The binder covers a helix-and-strand surface of S-adenosylmethionine decarboxylase proenzyme, where phenylalanines lie among charged side chains beside a lysine-rich strand. The binder is a nanobody, numbered sequentially rather than by an antibody scheme. All structures and binding outcomes here come from computational prediction, not from measurement.

Target sequence: MPWGKLAIINLYECYPDYLRDKKKIKKFIRELYKNINMNKVGKTIIKRFGKGPLRGYSAMQFIKTSSITAHFDEENNRAFIDIFSCKKFNEKRAEQFSKDFFKAKKSKIKILDRE

Starting nanobody: EVQLVESGGGVVQPGGSLRLSCAASGFTDNFGRMYWYRQAAGIERELIASILGTTITEYVDSVKGRFTISRDNSENTMYLQMNSLRAEDTGLYYCAKRVMVSSSGRDSISESYDVWGQGTLVTVSS

At the start, the binder's CDR1 and CDR2 loops cover the helical surface around target Phe97, Asp100 and Phe101, while CDR3 pairs with the target strand from Ser107 to Ile111. Each candidate makes substitutions in the reference, the best binder so far, and is compared with it.

## Candidate 1: F31N+R106M

With F31N+R106M, predicted binding is much weaker, and no reliable pose emerges. In CDR1, Phe31 had rested against target Arg93, Gln96 and Phe97; in CDR3, Arg106 had formed a salt bridge with target Asp113. Losing either the ring or the charge could be responsible.

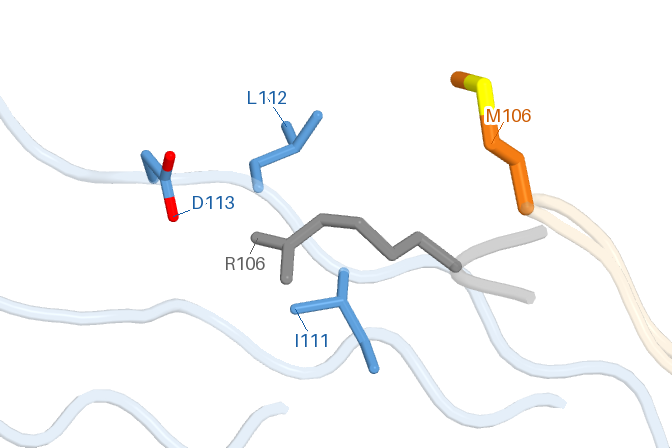
R106M near target Ile111 and Asp113, with the old side chain gray, the new one orange and target residues blue. Only one of the repeated predictions is pictured each time, with dashes for its possible hydrogen bonds; the discussion ignores those that don't recur across predictions.

## Candidate 2: R33H+L52I

R33H+L52I is predicted to destabilize the complex. His33 in CDR1 stays against target Asp100 but loses arginine's hydrogen bond to its backbone. In CDR2, Ile52 lacks leucine's contact with target Phe101, perhaps because it branches differently.

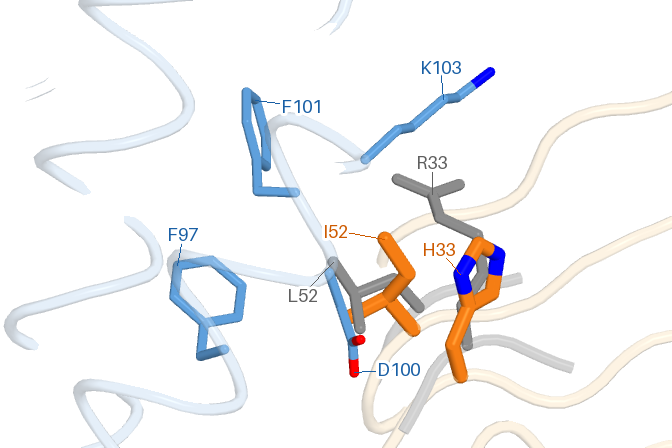
L52I and R33H beside target Phe97, Asp100 and Phe101.

## Candidate 3: S112G

Predicted affinity decreases with S112G in CDR3. Serine's hydrogen bond to target Lys99 gives way to a backbone bond with target Lys105, and some helix contacts lapse elsewhere. The hydroxyl probably helps hold the loop, which glycine may also make more flexible.

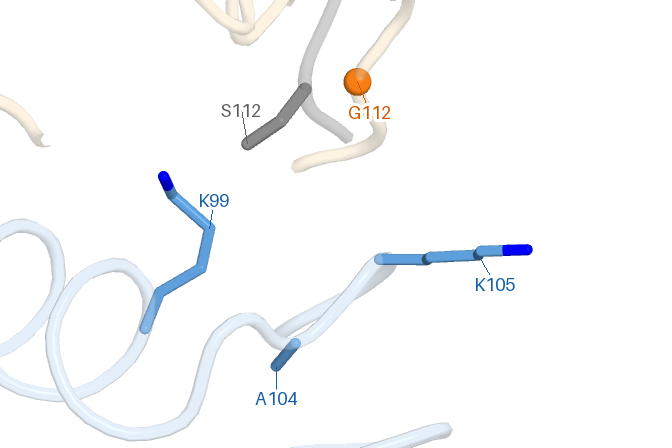
S112G with target Lys99, Ala104 and Lys105.

## Candidate 4: E111Q

E111Q leaves predicted binding essentially unchanged and is not kept. Either side chain at this CDR3 position only grazes target Lys99, Lys105 and Lys106, so the negative charge seems to contribute little.

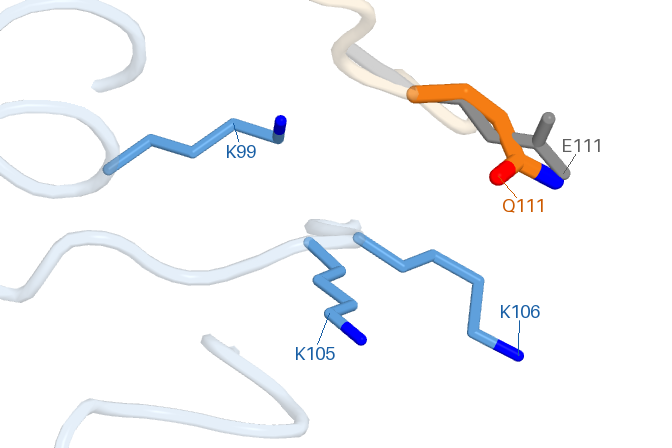
E111Q near target Lys99, Lys105 and Lys106.

## Candidate 5: I56E+M100H+S112N

The modelled interface deteriorates with I56E+M100H+S112N. Glu56 in CDR2 gains salt bridges to target Lys24 and Lys27 but gives up isoleucine's packing against target Phe97. In CDR3, His100 adds hydrogen bonds to target Lys99 and Asp100, while Asn112 bonds to the target's Ala104 backbone instead of Lys99. The new polar contacts may not repay the lost hydrophobic packing and the cost of shedding water.

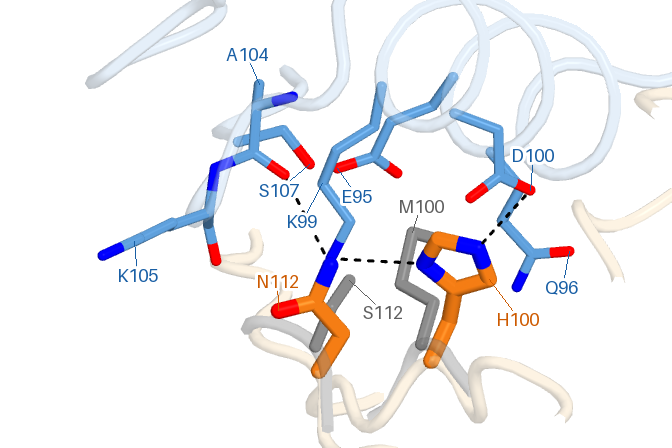
M100H and S112N around target Lys99, Asp100 and Ala104.

## Candidate 6: S108T+I109F+E111V

S108T+I109F+E111V, all in CDR3, is predicted to stabilize the complex and becomes the reference. Direct contacts do not explain this, since each position keeps its partners. Elsewhere, binder Arg98 gains a hydrogen bond to the target's Ala104 backbone, and binder Asp107 replaces Arg106 in bonding to target Ile111. Threonine and valine favor extended backbones, which might assist strand pairing.

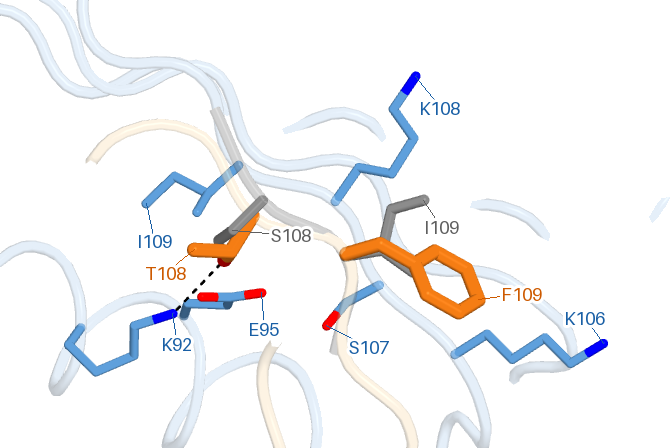
S108T and I109F with target Lys92, Lys106, Lys108 and Ile109.

## Candidate 7: R106S+D107F+S112T

For R106S+D107F+S112T in CDR3, predicted affinity decreases sharply. Binder positions 106 and 107 let go of the target strand, losing the Asp113 salt bridge and the Ile111 hydrogen bond. Binder Thr112 still touches target Lys99 but no longer bonds to it or to Lys105. The paired stretch probably loosens at both ends.

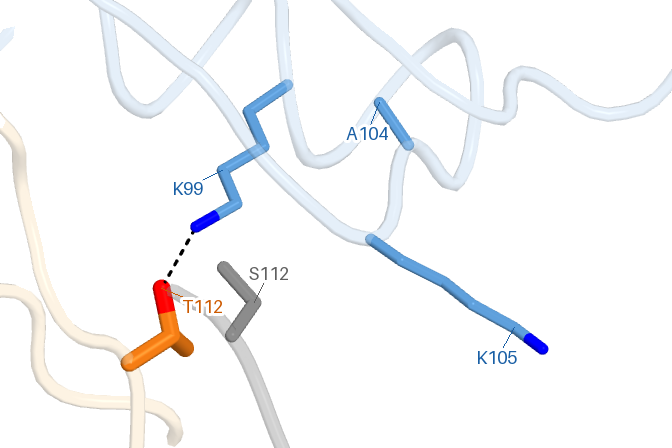
S112T beside target Lys99, Ala104 and Lys105.

## Candidate 8: R33L+T57I

Predicted binding is stronger with R33L+T57I, and both substitutions carry forward. Leu33 in CDR1 retains the backbone hydrogen bond and packing with target Asp100 while removing a positive charge near target Lys103. That relief may outweigh arginine's lost hydrogen bonds. Position 57 in CDR2 has no persistent target contact before or after, though an indirect contribution is possible.

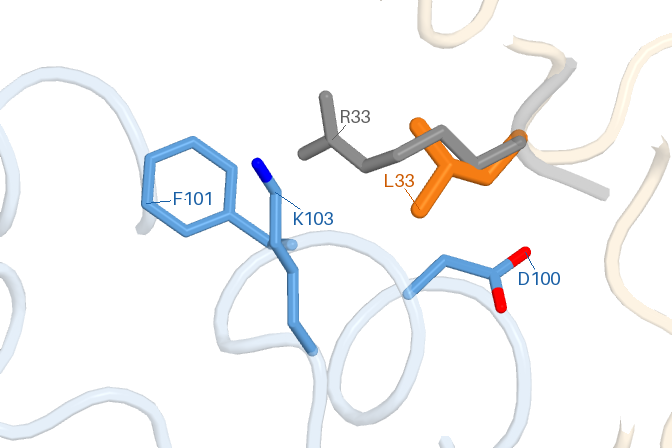
R33L with target Asp100, Phe101 and Lys103.

## Candidate 9: D107I+S110E

D107I+S110E in CDR3 is predicted to destabilize the complex severely, leaving the binder's placement uncertain. The substitutions remove side chains that had hydrogen-bonded to the target's Ile111 backbone and Glu95, respectively. A glutamate facing target Glu95 could also be repelled.

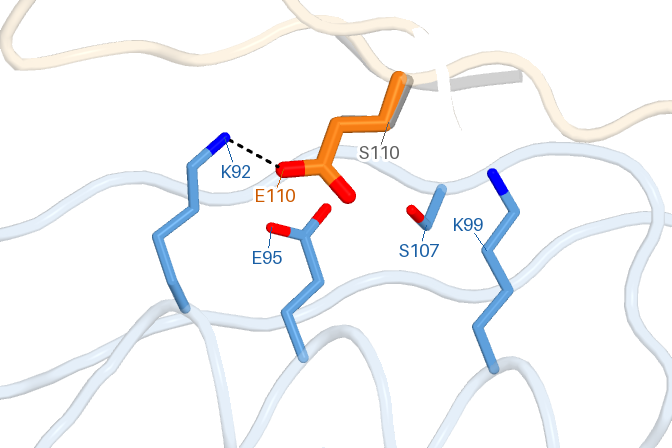
S110E near target Glu95, Lys99 and Ser107.

## Candidate 10: F109L+S110Q+V111E

With F109L+S110Q+V111E in CDR3, the modelled interface deteriorates greatly. Binder Leu109 and Glu111 gain packing against target Lys106, but Gln110 loses serine's hydrogen bond to target Glu95. Farther away, binder Glu58 loses its bonds to target Tyr18 and Lys103, suggesting a disturbance beyond this loop.

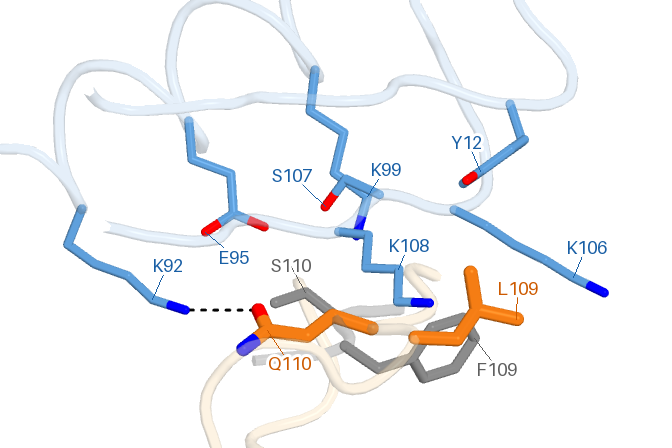
S110Q and F109L with target Tyr12, Glu95 and Lys106.

## Candidate 11: D29L+S110Q

D29L+S110Q makes predicted binding far weaker. Leu29 in CDR1 loses aspartate's hydrogen bond to target Gln96. In CDR3, Gln110 touches target Glu95 without bonding to it, and Ser102 loses its bond to target Lys92. Binder position 110 may need a small hydroxyl side chain, although it is never changed alone.

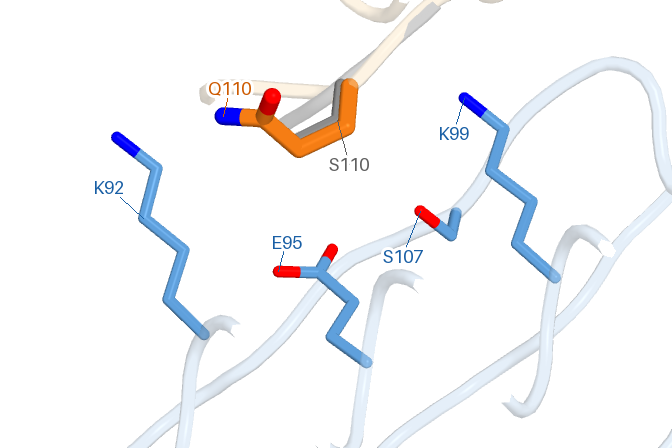
S110Q beside target Lys92, Glu95 and Lys99.

## Candidate 12: T55Q+T108H

Predicted affinity holds roughly steady with T55Q+T108H, so the reference stays. Position 55 in CDR2 remains peripheral. His108 in CDR3 keeps the backbone pairing with target Ile109 and trades a hydrogen bond to target Lys92 for one to Glu95, apparently an even exchange.

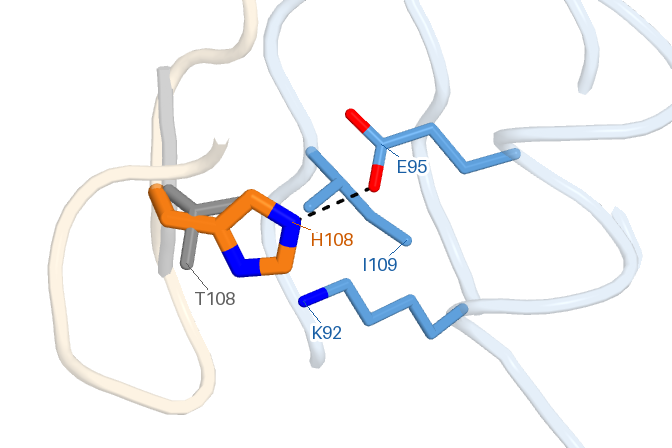
T108H with target Lys92, Glu95 and Ile109.

## Candidate 13: L33N

L33N in CDR1 brings a large decrease in predicted affinity, with no dependable pose. Leucine had packed against target Asp100. Asparagine is similar in size but polar, which suggests that nonpolar surface matters here, as supplied by leucine or by arginine's long stem.

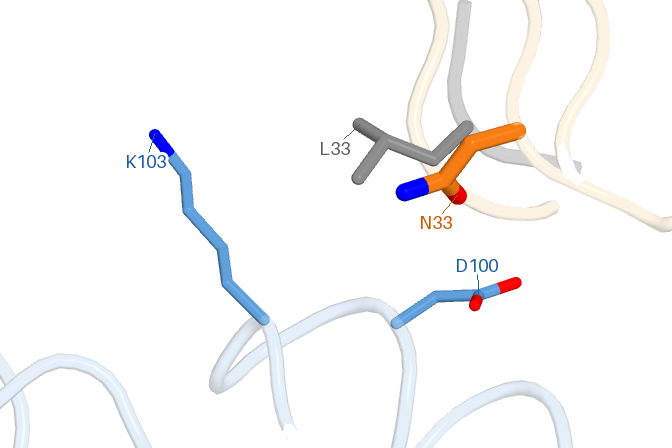
L33N near target Asp100 and Lys103.

## Candidate 14: L52T+I56L+S102V

Predicted binding is much weaker for L52T+I56L+S102V, and the complex cannot be modelled with confidence. In CDR2, Leu52 and Ile56 had covered target Phe97 and Phe101; in CDR3, Ser102 had hydrogen-bonded to target Lys92. Poorer hydrophobic fit, the missing hydroxyl or both may be the cause.

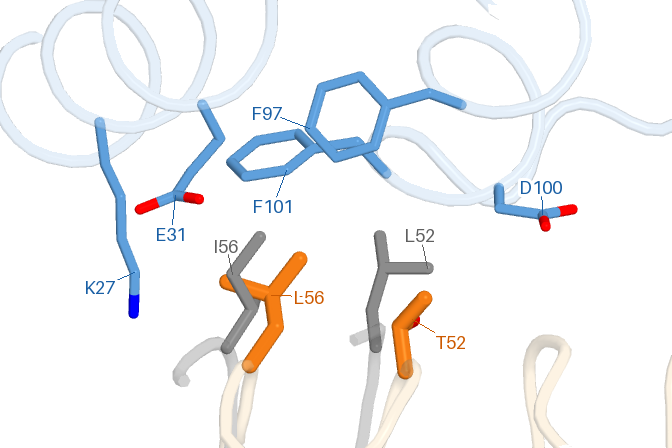
I56L and L52T around target Glu31, Phe97 and Phe101.

## Candidate 15: R98S+S112L

R98S+S112L in CDR3 is predicted to destabilize the complex greatly, and no trustworthy pose remains. Binder Arg98 had bonded to the target backbone at Lys103 and Ala104, probably beyond serine's reach. Leucine cannot reproduce the side-chain bond between binder Ser112 and target Lys99.

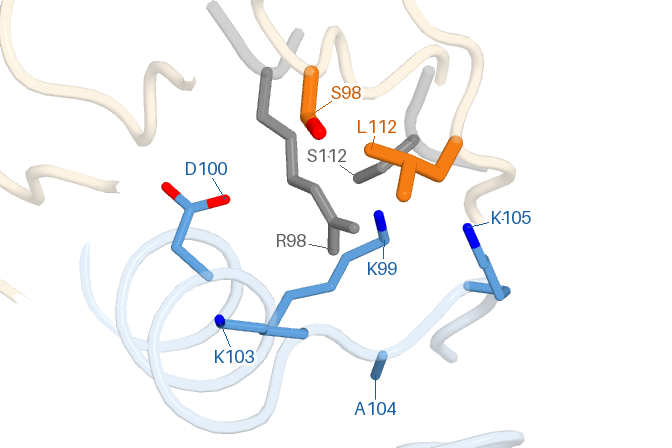
S112L and R98S with target Lys99, Lys103 and Ala104.

## Candidate 16: G53L

The modelled interface improves with G53L, which joins the reference. Where glycine had no lasting contact, Leu53 in CDR2 reaches target Phe97, and binder Phe31 regains packing against target Gln96 and Phe97. Fuller burial of the target's aromatic ring is a likely explanation.

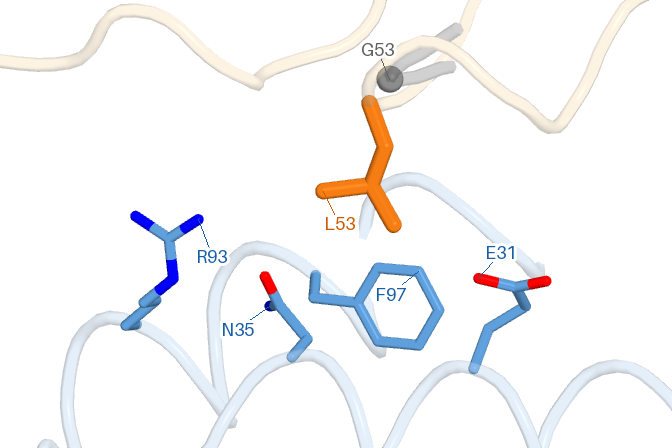
G53L beside target Glu31, Asn35, Arg93 and Phe97.

## Candidate 17: T28P+D29F+T108S

With T28P+D29F+T108S, predicted affinity decreases. In CDR1, neither Pro28 nor Phe29 steadily engages the target, aspartate's bond to target Gln96 disappears, and Phe31 loses packing against target Gln96 and Phe97. Ser108 in CDR3 keeps threonine's contacts, making the CDR1 substitutions the likelier cause.

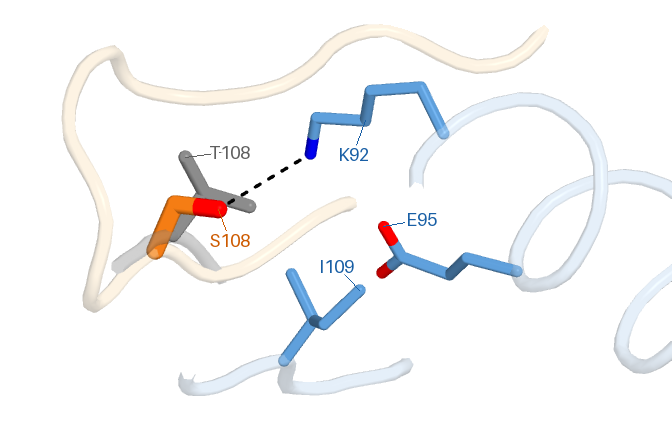
T108S near target Lys92, Glu95 and Ile109.

## Candidate 18: V111E

V111E in CDR3 makes little difference to predicted binding and is not adopted. Glutamate lies against target Lys106 without forming a salt bridge, consistent with a tolerant position.

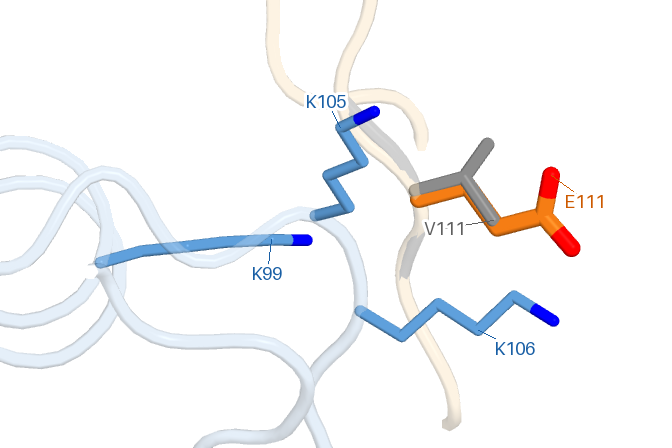
V111E with target Lys99, Lys105 and Lys106.

## The resulting design and what the predictions favor

Candidate 16 is the best overall. It carries R33L+G53L+T57I+S108T+I109F+E111V, and its predicted binding is far stronger than the starting nanobody's, with a confidently modelled interface.

Final nanobody: EVQLVESGGGVVQPGGSLRLSCAASGFTDNFGLMYWYRQAAGIERELIASILLTTIIEYVDSVKGRFTISRDNSENTMYLQMNSLRAEDTGLYYCAKRVMVSSSGRDTFSVSYDVWGQGTLVTVSS

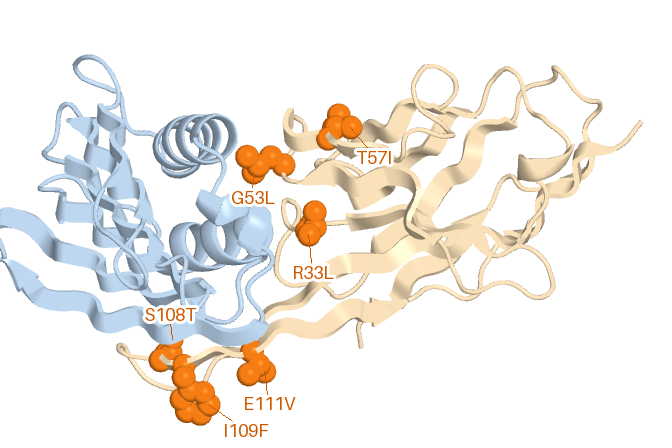
The whole final complex, with the target pale blue, the binder pale orange and side chains that differ from the start as orange spheres.

On the helical surface, the predictions favor hydrophobic cover over target Phe97 and Phe101, supplied by binder Phe31, Leu52, Leu53 and Ile56, with Leu33 against target Asp100. G53L is the only gain isolated by a single substitution. Around this patch, binder Asp29 bonds to target Gln96, and binder Glu58 pairs with target lysines.

Along the strand, they favor an extended CDR3 that keeps its backbone pairing and polar anchors. Small hydroxyl side chains at binder positions 102, 110 and 112 meet target Lys92, Glu95 and Lys99, respectively. Binder Arg98 and Asp107 bond to the target backbone, and binder Arg106 pairs with target Asp113. Except at position 112, the evidence for these anchors comes from combined substitutions.

Binder positions 55, 108 and 111 appear more tolerant. The predictions argue against small polar residues in the hydrophobic patch, against replacing the serines at 110 and 112, and against trading established packing or hydrogen bonds for new contacts that merely look complementary.